Designing a nanobody against pig macrophage migration inhibitory factor

The target is macrophage migration inhibitory factor from Sus scrofa: MPMFVVNTNVPRASVPDGFLSELTQQLVQAMGKPAQYIAVHVVPDQLMAFGGSSEPCALCSLHSIGKIGGAQNRSYSKLLCGLLAERLRISPDRIYINYYDMNAANVGWNGSTFA

The starting nanobody, numbered sequentially along its chain, is: EVQLQASGGGLVQAGGSLRLSCAASGRTSSGLPIAWFRQAPGKEREFVTAIVGKADFTSYTDSVKGRFTISRDNAKNTVYLEMNSLKPEDTAVYYCATPEDESGSGSINAEDYDYWGQGTQVTVSS

The two are predicted to dock like this:
């Protein structure tokens, strides 16, 4: 159940149409989870600094029940930083992504958990 | 370990319906993640549908959405696949599977599944 959030100081107008769909489909391929299980959220226009600079940056999180680990996370960082660089014009060295391996008991959906 | 038994296949005319069953035994639990895969002659196994978690979170490959419905009876440890508006391209051996750990739950990739039922043949005539 992948949940990907991007917080960025990039303006809303700079977020391309179809970016949410592109993120979803790339995560399907990278994580092997169907699109129905994936939530993506892009939060533009935020007051942010990275390294003391207000140049374009992003603070991201990827939560998932499994599919989180050292080699996998390096692959996700390459994929997601590449997408953010190409589509939002954010330099990869100004992107942090936090990865969270969730216990199924700690993820709620439709009035229950996945445990 | 978990044992899975798929059943309910058969021969049906195009436009017809079938209901497949996947009965689970052994180390099972409420909300056991179950996926259906199918394999047509000369092709690799492909993802069809999954049901995961106690709240029955379902997913479907695009070619079966609106025609197939996956459901569960936890009292019987059985998952059902209702197949409606069947087409000749649905002809395949249907397998149910479950992963060893939760990282494989609902995966579209067959290699993430550790326990497989024997297949049940579905043949849809034109």
């Amino acid at each position: 159940m992948p949940m990907f959030v991007v917080n960025t100081n990039v303006p809303r107008a700079s977020v391309p149409d179809g970016f949410l769909s592109e993120l979803t489909q790339q995560l399907v391929q990278a994580m092997g989870k169907p699109a129905q299980y994936i939530a993506v959220h892009v939060v533009p226009d935020q007051l942010m600094a990275f390294g003391g600079s207000s140049e374009p940056c992003a603070l991201c999180s990827l939560h998932s029940i499994g599919k989180i680990g050292g080699a996998q996370n390096r692959s996700y960082s390459k994929l997601l930083c590449g997408l953010l660089a190409e589509r939002l014009r954010i330099s990869p060295d100004r992107i942090y992504i936090n990865y969270y391996d969730m216990n199924a008991a700690n993820v709620g959906w439709n009035g229950s958990t996945f445990a | 370990e978990v044992q899975l038994q798929a059943s309910g296949g058969g021969l049906v005319q195009a436009g017809g319906s079938l209901r497949l069953s996947c009965a689970a035994s052994g180390r099972t639990s409420s909300g056991l993640p179950i996926a259906w895969f199918r394999q047509a002659p000369g092709k690799e196994r492909e993802f069809v549908t999954a049901i995961v978690g106690k709240a029955d979170f379902t997913s479907y490959t695009d070619s079966v959405k609106g025609r197939f419905t996956i459901s569960r009876d936890n009292a019987k440890n059985t998952v059902y696949l209702e197949m409606n508006s069947l087409k000749p391209e649905d002809t395949a051996v249907y397998y149910c599977a479950t992963p060893e750990d939760e990282s494989g739950s609902g995966s579209i990739n067959a290699e993430d599944y550790d326990y497989w039922g024997q297949g049940t043949q579905v043949t849809v005539s034109s």

All structures and binding effects described here are computed predictions, not measurements.

Q: What does S105L, in the binder's CDR3 loop, do to binding?

A: It strengthens predicted binding, and this candidate becomes the working design. Leucine keeps serine's backbone hydrogen bond to target K33 and adds no clear contact itself. The benefit may be indirect, since binder E102 now bonds to the backbone of target A104, although binder V52 and S59 lose contacts.

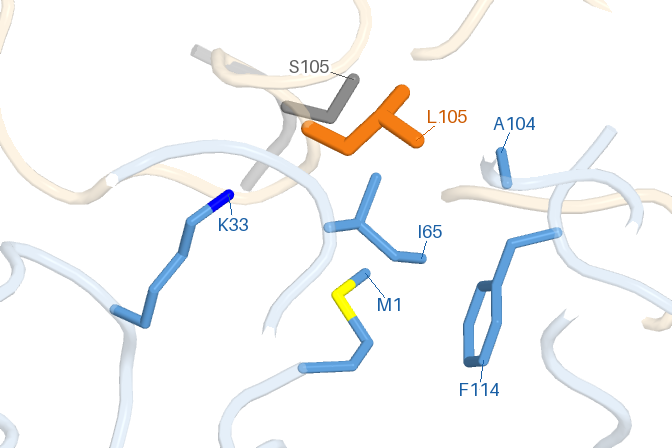
S105L, with the old side chain gray, the new one orange, and target M1, K33, I65, A104 and F114 blue. These views use one predicted model apiece and draw its polar contacts as dashes; the description keeps to bonds found in a majority of the models.

Q: True or false: F57I+N109R makes the nanobody a weaker binder.

A: False, it is predicted to bind more strongly, and both changes carry forward. In CDR2, isoleucine still rests against target Y37, W109 and F114, while the backbone hydrogen bond to Y37 passes to binder T58. In CDR3, arginine sits against target G32, which asparagine only grazed, despite bringing its positive charge near target K67. Neither change can be credited separately.

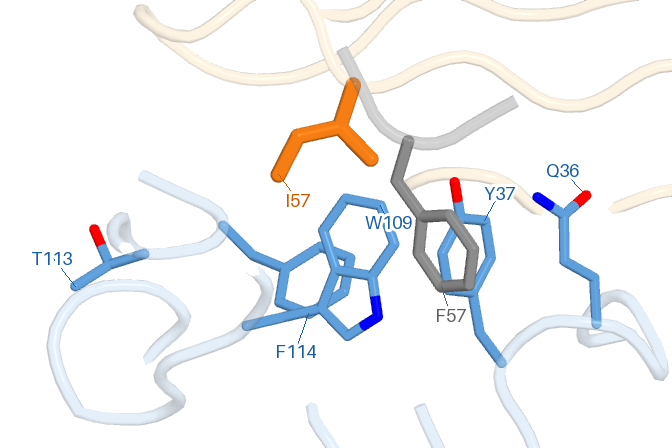
F57I with target Q36, Y37, W109, T113 and F114.

Q: Would swapping the working design for the S59A variant improve our hit?

A: No, it is predicted to be a lateral move, so the working design stays. Alanine keeps this CDR2 position against target P34 and Y37 and adds Q36. The serine hydroxyl appears dispensable here.

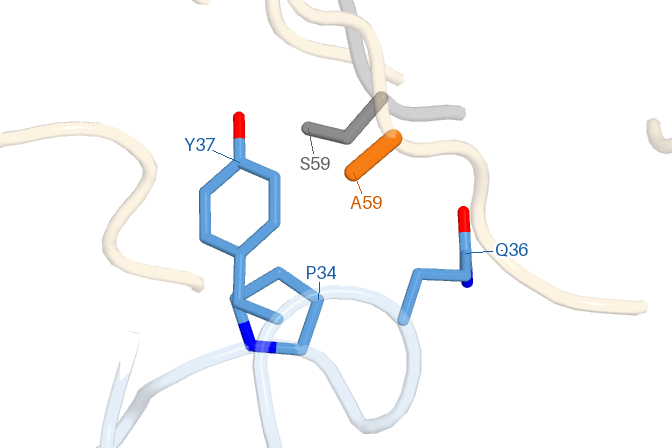
S59A with target P34, Q36 and Y37.

Q: Quick question: does S103T+I108Q make the nanobody bind better?

A: No, modelled binding is far worse, and the pair is dropped. Threonine loses serine's backbone hydrogen bond to target K33 and its fit against G66. Glutamine keeps the backbone pairing with target G32 but no longer packs there, and binder S107 loses its bond to G32. Together the changes seem to loosen CDR3's hold on this target loop.

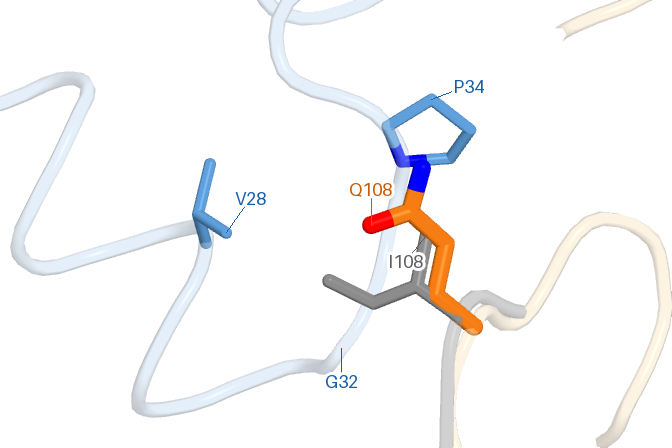
I108Q with target V28, G32 and P34.

Q: What does K54I+I57P do to binding?

A: It greatly weakens predicted binding, and neither change is kept. Binder K54 pairs backbone to backbone with the target's last residue, A115, which isoleucine hardly reaches. Proline retains the contacts with target Y37, W109 and F114. The lost pairing or proline's constraint on CDR2 could be responsible.

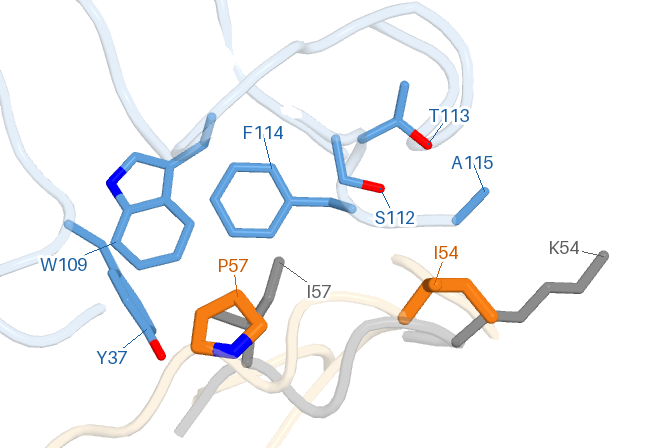
K54I+I57P with target Y37, W109, S112, F114 and A115.

Q: True or false: E102V+L105Y makes the nanobody a weaker binder.

A: True, it is predicted to be much weaker, and the working design stands. Valine touches target I65 but cannot replace glutamate's side-chain hydrogen bond to the backbone of target A104. Tyrosine keeps the backbone bond to target K33 but loses the contact with target M1 that leucine makes in the working design. Either loss may matter.

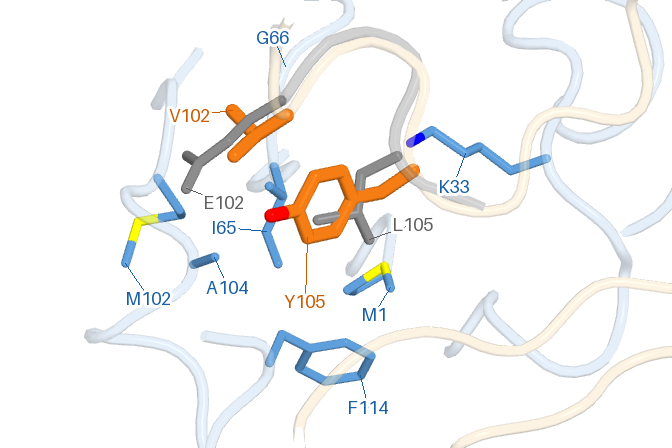
E102V+L105Y with target M1, K33, I65 and A104.

Q: Would swapping the working design for the L105E variant improve our hit?

A: No, it is a predicted setback, so leucine stays. The backbone bond to target K33 survives, but the contact with target M1 goes. Since leucine also outperforms serine, this site probably prefers a moderately sized nonpolar side chain to a polar or charged one.

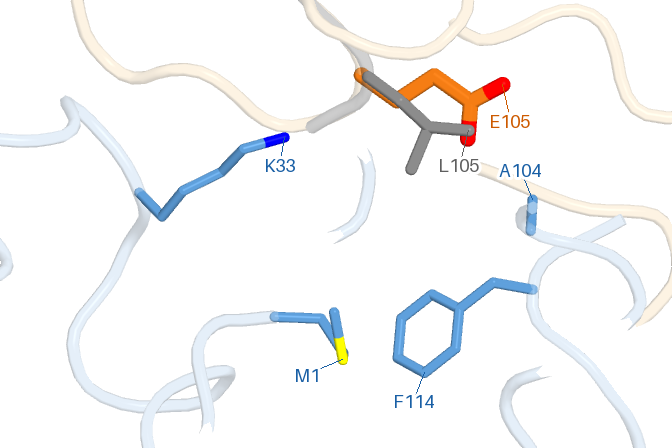
L105E with target M1, K33, A104 and F114.

Q: Quick question: does K54R+I57F+S59A make the nanobody bind better?

A: Yes, computed binding goes up, and this candidate becomes the working design. Arginine pairs its backbone with target T113 while its side chain bonds to the backbone of A115. The restored phenylalanine lies against target Y37, W109 and F114 and regains its backbone bond to Y37. Alanine adds contact with target Q36, and binder V52 settles against target M1, Y37 and F114. S59A alone was neutral, so the gain probably involves one or both of the other changes.

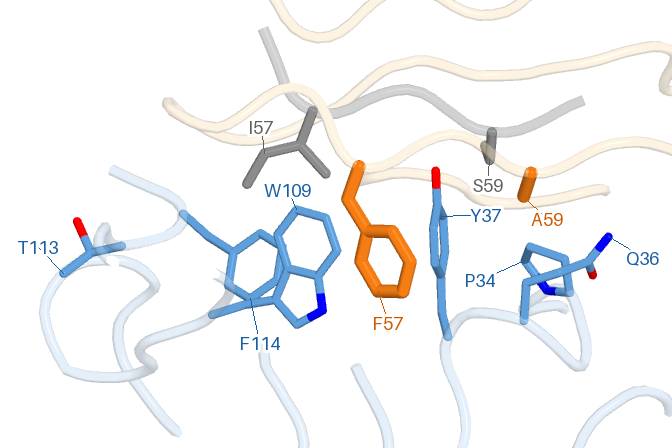
I57F+S59A with target P34, Q36, Y37, W109 and F114.

Q: What does T58K do to binding?

A: Nothing notable; predicted binding holds steady, and threonine is retained. Both residues only skim target Q36 and Y37, which may explain why a longer, charged side chain makes so little difference.

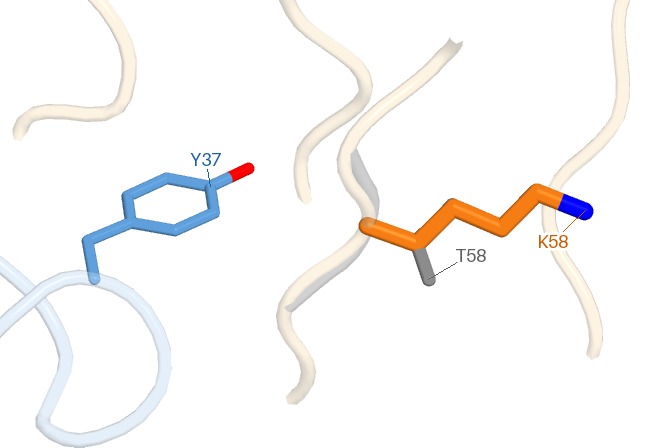
T58K with target Y37.

Q: True or false: S107Y+R109N makes the nanobody a weaker binder.

A: True, modelled binding falls sharply, and both changes are discarded. Tyrosine trades serine's hydrogen bond to the backbone of target G32 for contact with K33 and K67. Asparagine gives up the bonds that arginine makes in the working design to the backbone of target Q29 and A30. The new packing seems a poor substitute for these polar anchors.

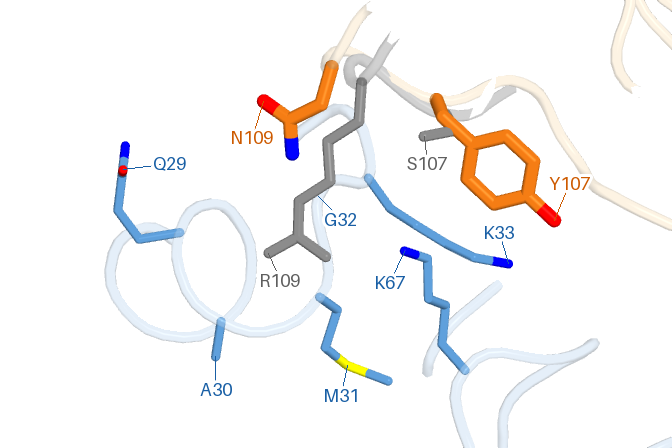
S107Y+R109N with target Q29, A30, G32, K33 and K67.

Q: Would swapping the working design for the F57Y+S107G variant improve our hit?

A: No, it is a large predicted setback and is not adopted. Tyrosine keeps phenylalanine's contacts and adds a hydrogen bond to the backbone of target Q36. Glycine, however, has no hydroxyl to bond with target G32, and binder R54 loses its bonds to target T113 and A115. Those losses may outweigh the added bond, though the two changes cannot be judged separately.

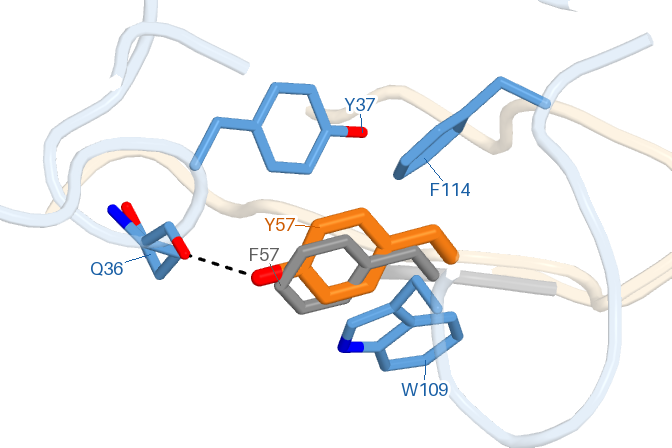
F57Y with target Q36, Y37, W109 and F114.

Q: Quick question: does F57Q+A59L make the nanobody bind better?

A: No, it is expected to bind far worse, so the working design stays. Glutamine bonds to the backbone of target T113 but loses both the packing and the backbone bond with target Y37. Leucine loses alanine's contact with target Q36. A polar group may suit this aromatic patch poorly, and extra bulk at binder position 59 may shift the loop.

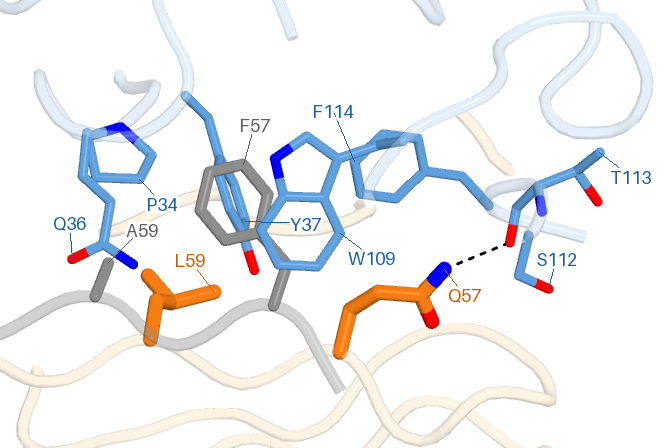
F57Q+A59L with target P34, Q36, Y37, W109, T113 and F114.

Q: What does S107Y do to binding on its own?

A: It weakens predicted binding severely, and serine stays. Tyrosine again leans on target K33 and K67 at the expense of the hydrogen bond to G32. Farther away, binder R54 and E102 lose bonds to target T113 and A104, respectively. This change is therefore damaging even without R109N, probably because the large ring cannot place its hydroxyl where serine does.

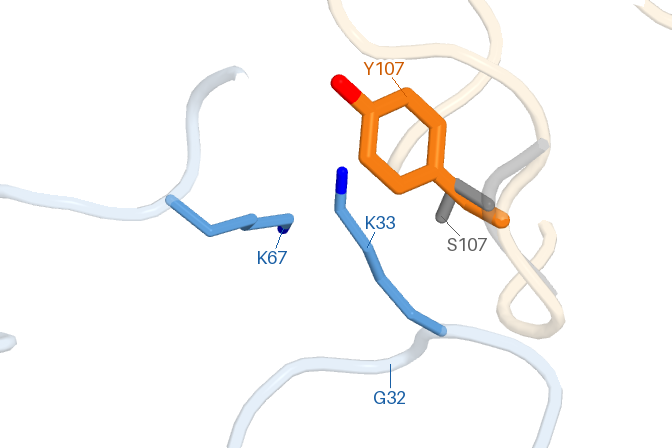
S107Y with target G32, K33 and K67.

Q: True or false: F57V+I108Y makes the nanobody a weaker binder.

A: True, it is far weaker in the prediction and is set aside. Valine reaches the same target residues as phenylalanine. Tyrosine keeps the backbone pairing with target G32 and leaves P34 for V28 and K33, while binder S103 loses contact with target G66. These exchanges do not clearly explain so large a drop, though valine's smaller surface or tyrosine's bulk may contribute.

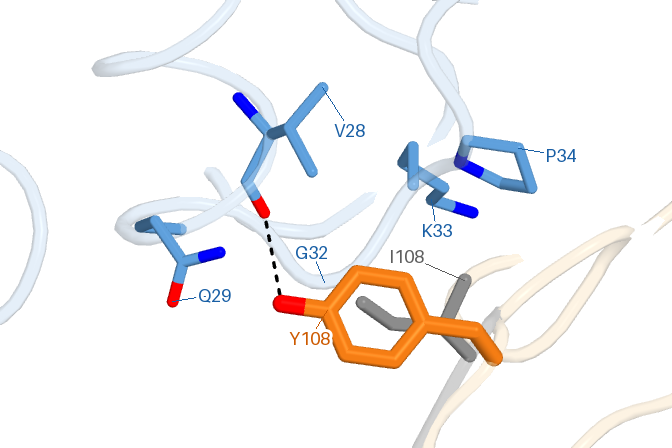
I108Y with target V28, Q29, G32, K33 and P34.

Q: Would swapping the working design for the A50I+G53W+A55L variant improve our hit?

A: No, the prediction is a setback, and none of these CDR2 changes is kept. Isoleucine closes on target Y37, and leucine extends from target W109 to T113 and F114, but tryptophan finds no lasting partner. Binder V52 loses target M1 and F114, and binder R54 loses its pairing with target T113. The added bulk may displace contacts that already fit.

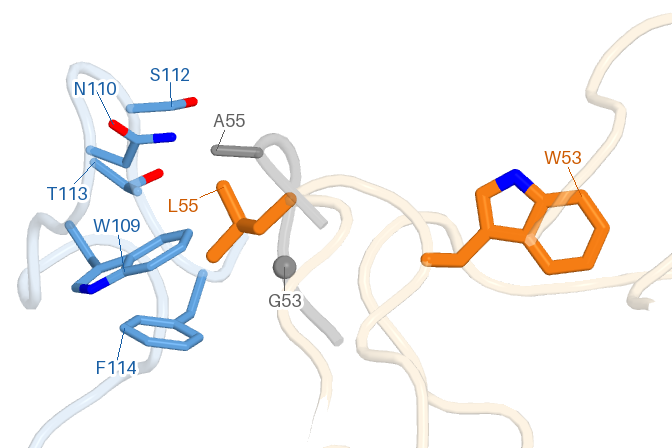
G53W+A55L with target W109, N110, S112, T113 and F114.

Q: Quick question: does F57W make the nanobody bind better?

A: No, computed binding is much worse, so phenylalanine stays. Tryptophan still meets target Y37, W109 and F114 and also reaches P34, but the backbone bond to Y37 disappears. Binder V52 also comes away from target M1, Y37 and F114. The larger ring probably keeps CDR2 from seating closely.

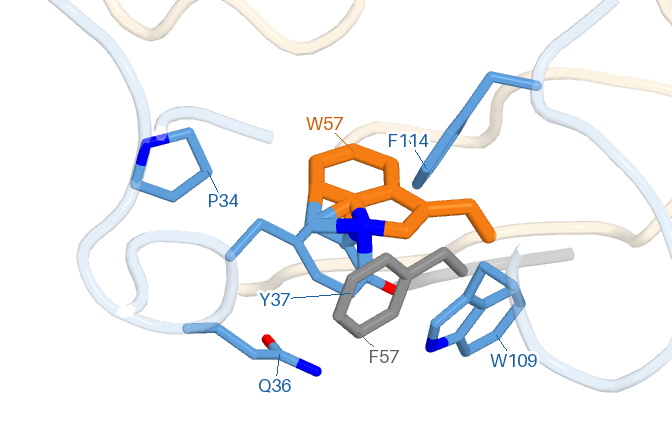
F57W with target P34, Q36, Y37, W109 and F114.

The best design overall carries K54R+S59A+S105L+N109R and is predicted to bind far better than the starting nanobody, with a confidently modelled interface. Its sequence is: EVQLQASGGGLVQAGGSLRLSCAASGRTSSGLPIAWFRQAPGKEREFVTAIVGRADFTAYTDSVKGRFTISRDNAKNTVYLEMNSLKPEDTAVYYCATPEDESGLGSIRAEDYDYWGQGTQVTVSS

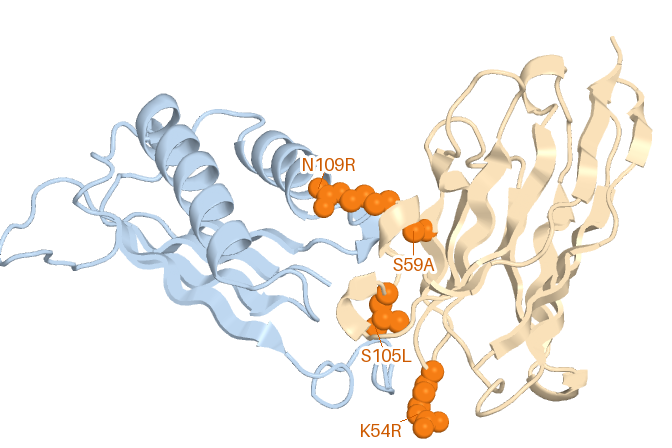
The final complex, with the target pale blue, the binder pale orange and the side chains that differ from the start as orange spheres.

Q: What does this target want from a binder?

A: In CDR2, the predictions favor a hydrophobic residue of the right size against target Y37, W109 and F114. Binder F57 fills that role with V52 alongside; isoleucine also appears at 57 in an improved candidate, whereas tryptophan seems too large. Alanine or serine suits binder position 59, and position 58 tolerates lysine. Binder R54 holds the backbone of target T113 and A115, though its benefit is never isolated.

In CDR3, the predictions favor nonpolar leucine at 105 and a small hydrogen-bonding serine at 107. Binder S103, L105, S107, I108 and R109 form hydrogen bonds along the target stretch from Q29 to K33. Binder E102 bonds to the backbone of target A104, and binder D112, never varied, makes a salt bridge with target K67.

The predictions argue against tryptophan at binder position 57, glutamate at 105, tyrosine at 107, and enlarging several small CDR2 residues at once. Across both loops, they favor preserving hydrogen bonds to the target's backbone over adding bulk to reach more of its surface.